# Designing a nanobody against a bacterial transposase

The target, a bacterial transposase or one domain of it: MTDLGILQEIIEDEFLDIVKNILKPSEEKLRVVLNDKSFIDIRLSQKVKNRFDFHWERRHINGTIFRYDNFPDIRFKHLKSFPEHFHYQKDNKVIEAKFRKSPKQGFKDFMNFVRSYLKKEK

The starting nanobody, numbered sequentially along its chain: QVQLQESGGGLVQPGGSLRLSCAASGLTFRFYSMGWFRQAPGKEREFVAMIGTSRRRTDYADSVKGRFTISRDNGKNTVYLQMDSLKPEDTAVYYCAASQIVTPSLRRPELYDSWGQGTQVTVSS

Computed backbone of the complex, before any changes:
Amino acid sequence: MTDLGILQEIIEDEFLDIVKNILKPSEEKLRVVLNDKSFIDIRLSQKVKNRFDFHWERRHINGTIFRYDNFPDIRFKHLKSFPEHFHYQKDNKVIEAKFRKSPKQGFKDFMNFVRSYLKKEK
Amino acid sequence: QVQLQESGGGLVQPGGSLRLSCAASGLTFRFYSMGWFRQAPGKEREFVAMIGTSRRRTDYADSVKGRFTISRDNGKNTVYLQMDSLKPEDTAVYYCAASQIVTPSLRRPELYDSWGQGTQVTVSS
Repeated sequence: MTDLGILQEIIEDEFLDIVKNILKPSEEKLRVVLNDKSFIDIRLSQKVKNRFDFHWERRHINGTIFRYDNFPDIRFKHLKSFPEHFHYQKDNKVIEAKFRKSPKQGFKDFMNFVRSYLKKEK
Repeated sequence: QVQLQESGGGLVQPGGSLRLSCAASGLTFRFYSMGWFRQAPGKEREFVAMIGTSRRRTDYADSVKGRFTISRDNGKNTVYLQMDSLKPEDTAVYYCAASQIVTPSLRRPELYDSWGQGTQVTVSS
């Protein structure tokens, strides 16, 4: 079963190169502060099995956000990835998610996206 | 309330070995990074070793690399420091510490929010 402890171990093992620190504001949320001062909020529901939300916050840097989540919002039923979907640069720009659907594998794919995105901006 | 209790200190001859243990309670142990620090008389508390929430993530002071090994057992809420090839310079009070912070470097004492009472290690002939 995937929990925040497992995701925190993944960050320590594979993604520490982009991370400044990790905070745990609640039982359902971790905040990963990145070296560029952006952050990723990681949420795993305690009530709904396999419900997740991985939000990369950059509005204070460049006005953008990126979020991979699987809330079954009926507005996105047309996407092949439904209920999974990807907010790309803006909250209202929602596209098909190309990440794996399990919380653990999907988290790794999202973090790889973040690392690659940061590398291209250099 | 977080409580950390060290054990395993004592008197040992140069070249000998000791294993320190630190039992933790009052916390969700697997979310904490753990560290060992030491303080000799008249000196500032110095970093010895740390282990992340991942047991694979470890860091050591240069003075102990290759001689000391940190490990953790999340089932027992315990962190260990295996100290081999001990030298008189290793004589100190050893402190266990815990931190909720996960960062690339946890060498500074200010990053740890919980501390044990310490255990004396004395290395002499």

All structures and outcomes here come from a structural model and are plausible predictions that have not been checked by experiment.

## Trial 1: V102N

V102N, in the binder's CDR3, brought a large predicted loss. The valine had rested against target residues Q8, E12 and I22 and formed a backbone-to-backbone hydrogen bond with I22, which lies in a strand. With asparagine, the model could not place the binder reliably. A polar amide was probably a poor substitute for a greasy side chain beside I22.

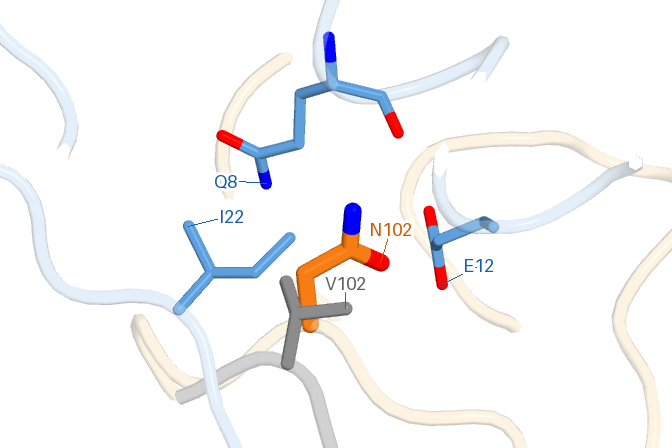
V102N laid onto the earlier design's pose near target Q8, E12 and I22, with the old side chain gray, the new one orange and target residues blue. These views use one predicted model apiece and draw its polar contacts as dashes; only those that persist from model to model count as bonds in the text.

## Trial 2: S105T

Predicted affinity fell with S105T, further along CDR3. The serine had no consistent contact with the target, yet the threonine variant lacked a dependable pose. The contacts did not explain this, though a branched side chain may have disturbed the loop's shape.

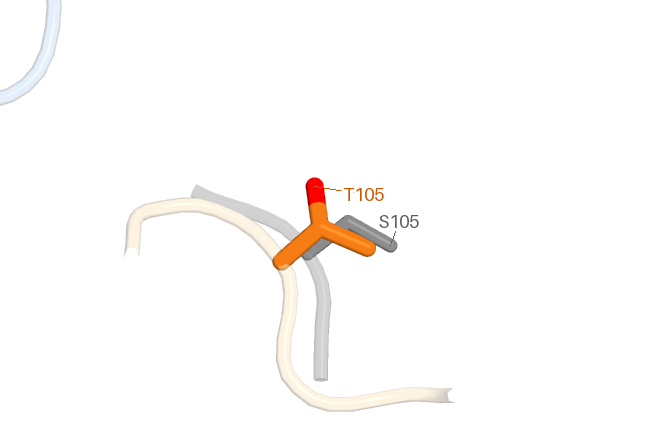
S105T, with no target residue close enough to be drawn.

## Trial 3: F31M

The CDR1 edit F31M underperformed in silico. The phenylalanine had lain against L4 and G5 of a target helix and against K24, whereas methionine left the binder's position uncertain. Glycine leaves a helix surface open to a flat ring, and a flexible chain probably covered that patch less well, despite being hydrophobic.

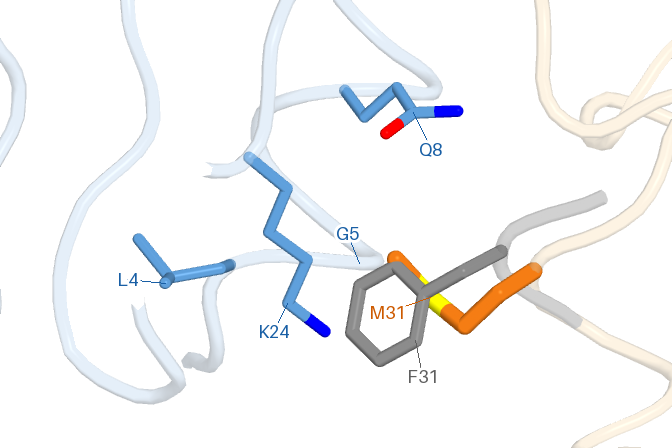
F31M beside target L4, G5, Q8 and K24.

## Trial 4: T53S

T53S, in CDR2, gave a predicted gain and became the best design so far. The threonine had hydrogen-bonded to target E12 through both backbone and side chain. Serine kept only the backbone bond but settled against target Q8, which binder V102 no longer touched.

CDR1 gained contacts too: R30 met target G5 and formed a salt bridge with E9, and the F31 backbone bonded to Q8. Removing a methyl group may have let both loops sit more snugly on the helix.

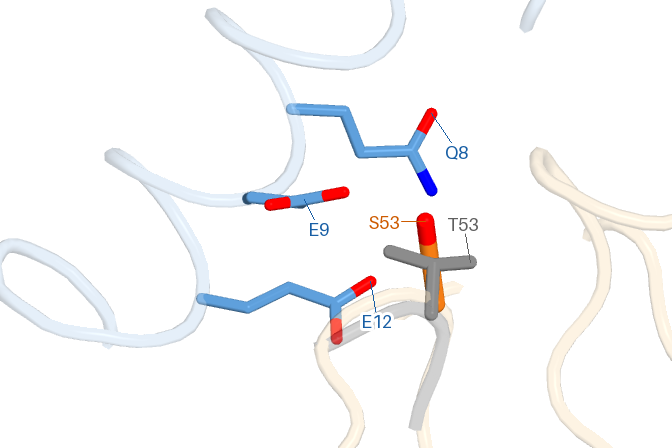
T53S beside target Q8, E9 and E12.

## Trial 5: R30H

R30H, in CDR1, lowered predicted affinity relative to the T53S design. Histidine preserved the contact with target G5 but lost the arginine's salt bridges to D3 and E9. Being shorter and mostly uncharged at neutral pH, it was probably ill suited to this acidic surface.

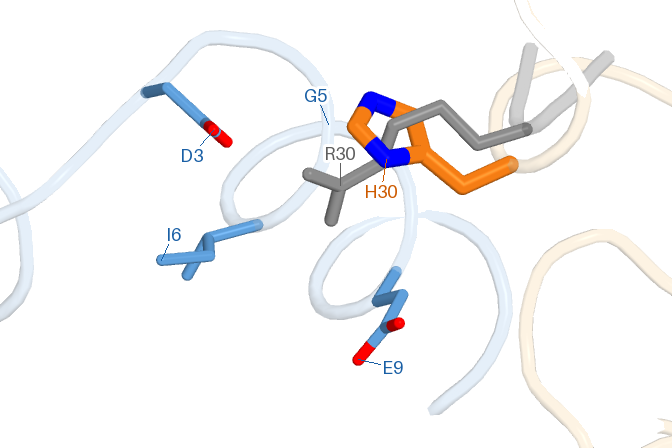
R30H beside target D3, G5, I6 and E9.

## Trial 6: T103D

A predicted loss followed T103D in CDR3. The threonine had leaned on N21 in the target strand, while aspartate made no lasting contact. A carboxylate is costly to take out of water, which may have kept it from settling there.

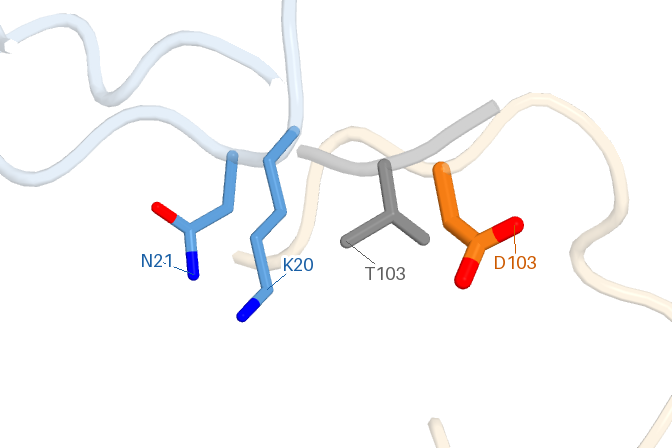
T103D beside target K20 and N21.

## Trial 7: F31Y

F31Y left predicted affinity essentially unchanged and was not carried forward. Tyrosine retained the CDR1 contacts with target L4, G5, K24 and Q8, reached L30, and added a hydrogen bond to the G5 backbone. Meanwhile, binder V102 lost its backbone bond to target I22, and T103 lost touch with N21. Gains in CDR1 may thus have been offset in CDR3.

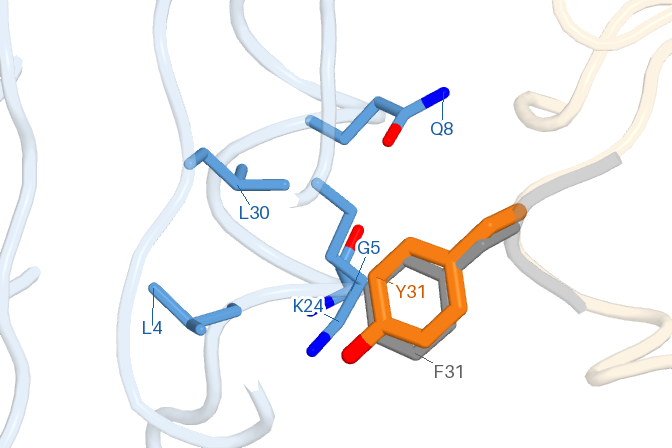
F31Y beside target L4, G5, Q8, K24 and L30.

## Trial 8: R56K

In silico, the CDR2 edit R56K performed about as well as the best design so far, which stayed in place. The arginine's salt bridge to target D13 gave way to a glancing contact from lysine. Either that bridge contributed little, or a positive charge near the acidic helix was enough.

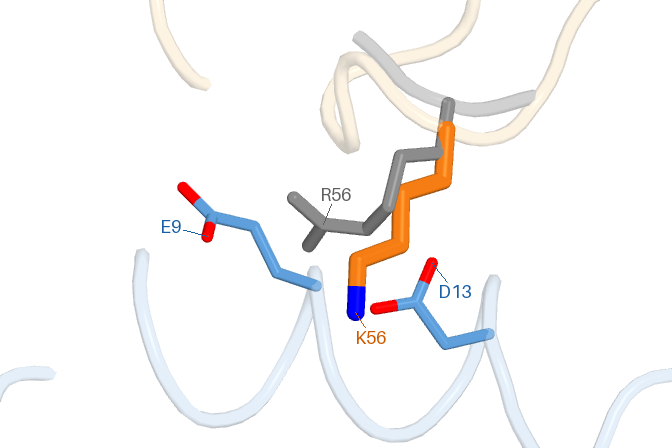
R56K beside target E9 and D13.

## Trial 9: S54T

Predicted affinity fell sharply with S54T in CDR2. The serine had nestled against target E9 and E12, bonding to E12 through its backbone and to D13 through its hydroxyl. Threonine touched the same residues but made neither bond. Next door, binder S53 gained a hydrogen bond to E12 and lost its contact with Q8. The extra methyl probably pushed this close-fitting loop out of alignment.

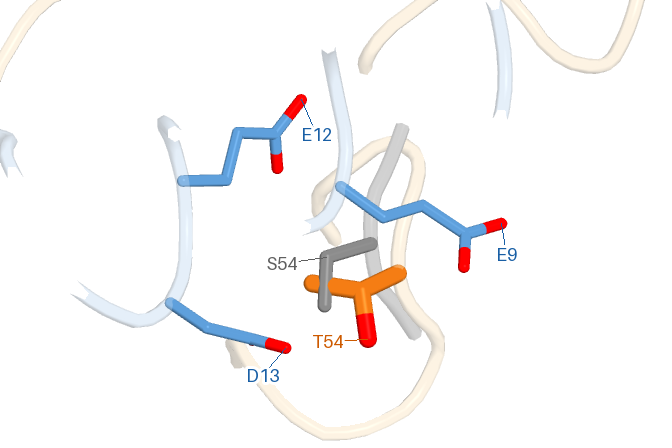
S54T beside target E9, E12 and D13.

## Trial 10: F31Q

F31Q underperformed by a wide margin in silico. In place of the CDR1 ring's contacts with target L4, G5 and K24 and the backbone bond to Q8, the model found no trustworthy arrangement. Glutamine is flexible and polar, and presumably could not supply the broad nonpolar face shared by phenylalanine and tyrosine.

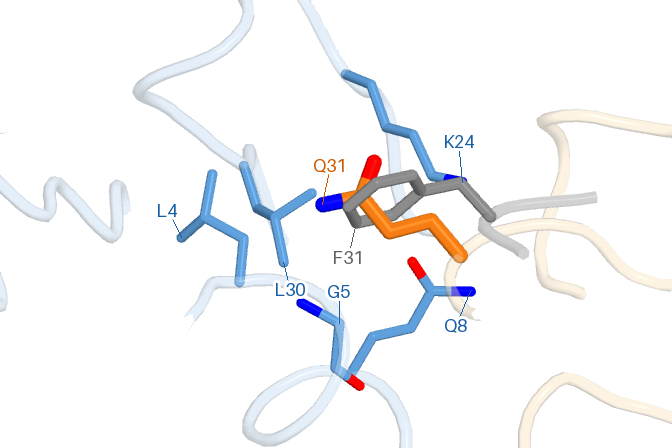
F31Q beside target L4, G5, Q8, K24 and L30.

## Trial 11: T28D

With T28D in CDR1, predicted affinity rose, and the edit joined T53S in the best design so far. The threonine had made no regular contact with the target. The aspartate lay in the vicinity of target E27, a like charge, and binder R30 lost its salt bridge to E9. Both changes would ordinarily be unfavorable, so the contacts did not account for the gain.

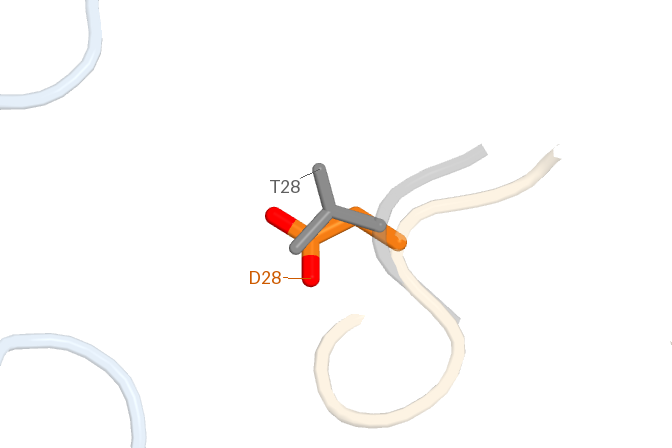
T28D, with no target residue close enough to be drawn.

## Trial 12: V102P

V102P produced a large predicted loss against the design carrying T28D and T53S. Valine had touched target E12 and I22, while proline touched N21 and I22, leaving the helix behind. Proline also constrains the backbone and lacks an amide hydrogen, which suits pairing with a strand poorly. Together with V102N, this suggested that the CDR3 position needed both a nonpolar side chain and an ordinary backbone.

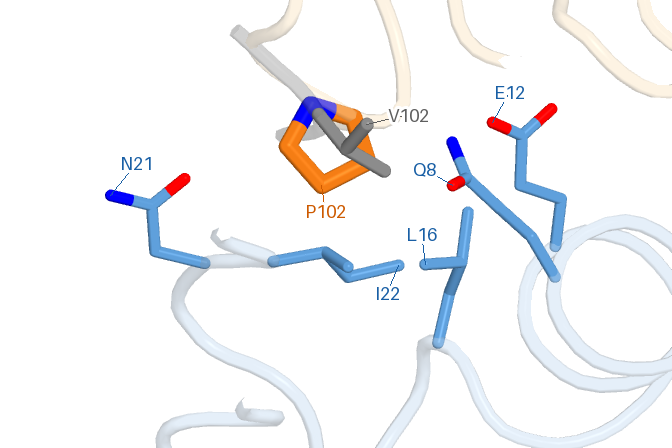
V102P beside target Q8, E12, L16, N21 and I22.

## Trial 13: F31L

Predicted affinity dropped steeply with F31L. Phenylalanine had covered target L4, G5 and K24, but with leucine the binder had no well-defined placement. As with methionine, hydrophobicity alone seemed insufficient. Of the residues tried at this CDR1 position, only the aromatic ones held up, pointing to a need for a flat ring.

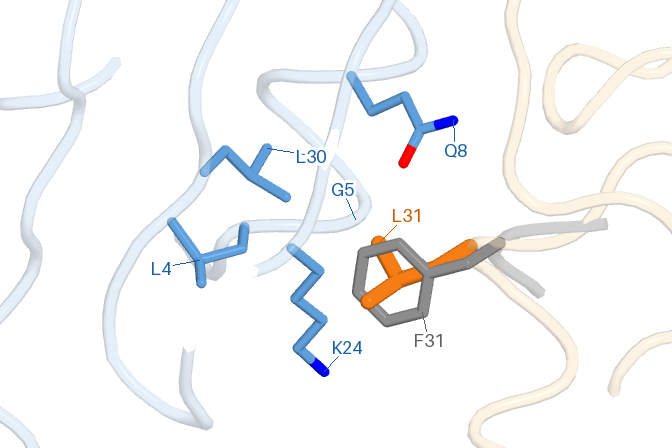
F31L beside target L4, G5, Q8, K24 and L30.

## Trial 14: G52V

The CDR2 edit G52V led to a heavy predicted loss. Glycine had only grazed target E12, and the valine variant could not be positioned with confidence. A branched side chain probably crowded E12 or distorted the loop that gripped it.

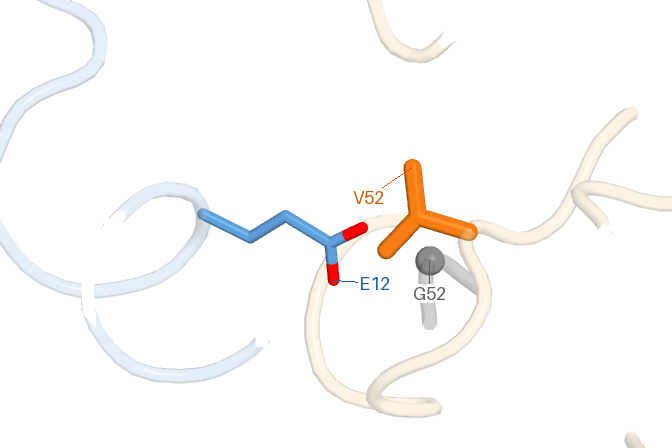
G52V beside target E12.

## Trial 15: S53L

S53L greatly underperformed the best design so far in silico. The CDR2 serine had fitted against target Q8 and bonded to E12 through its backbone, whereas leucine yielded no convincing model of the complex. Serine had outperformed threonine, and leucine was bulkier still and had no hydroxyl, so the site appeared to favor a small polar residue.

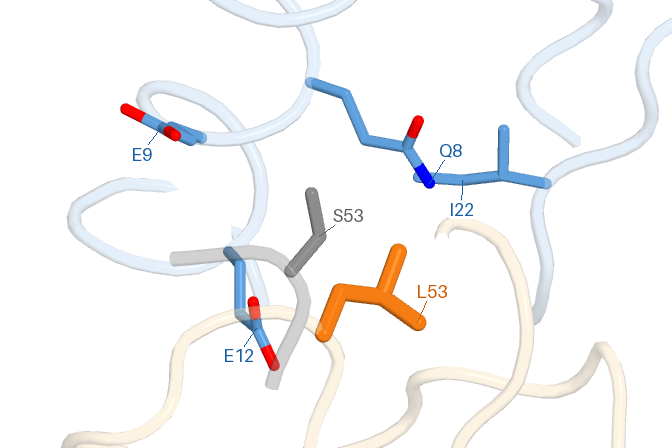
S53L beside target Q8, E9, E12 and I22.

## Trial 16: S33A

S33A, in CDR1, delivered a large predicted gain and was kept. Neither serine nor alanine made steady contact with the target, and the new contacts appeared in CDR2. Binder S53 gained hydrogen bonds to target Q8 and E12, and S54 rested against E12. The effect was probably indirect, with removal of the hydroxyl letting the neighboring loop seat better.

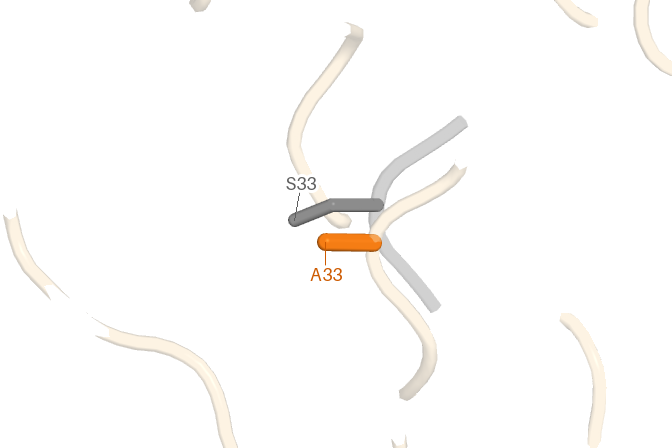
S33A, with no target residue close enough to be drawn.

## The final design

The best design overall combined T28D, S33A and T53S. It far outperformed the starting nanobody in silico, and its interface was modelled with confidence.

Its sequence: QVQLQESGGGLVQPGGSLRLSCAASGLDFRFYAMGWFRQAPGKEREFVAMIGSSRRRTDYADSVKGRFTISRDNGKNTVYLQMDSLKPEDTAVYYCAASQIVTPSLRRPELYDSWGQGTQVTVSS

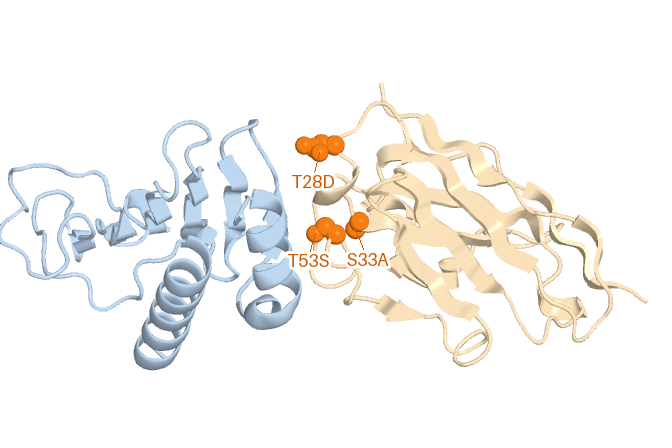
The final complex, with the target pale blue, the binder pale orange and side chains that differ from the start as orange spheres.

## What this target wants from a binder

The predictions favored a close fit to the target's acidic helix, centered on E12. In the binder's CDR2, that meant glycine at 52 and serines at 53 and 54, with the serines hydrogen-bonding to target Q8, E12 and D13. Every enlargement tried at these positions brought a large predicted loss.

Positive side chains flanked this core. In the final model, binder R30 paired with target D3, R56 with E9 and D13, and R57 with E12 while also touching L16. Lysine was tolerated at 56, but histidine was disfavored at 30, and 57 went untested.

Nonpolar contact came mainly from binder positions 31 and 102. The predictions favored phenylalanine or tyrosine at 31, over target L4, G5, K24 and L30, and disfavored methionine, leucine and glutamine. At 102 they favored valine, backbone-bonded to target I22, over asparagine or proline. Nearby, binder I101 and T103 lay against target N21, and aspartate at 103 and threonine at 105 were both disfavored.

Finally, the predictions favored aspartate at binder position 28 and alanine at 33. Neither made a favorable target contact of its own, so residues bordering the interface appeared worth exploring as well.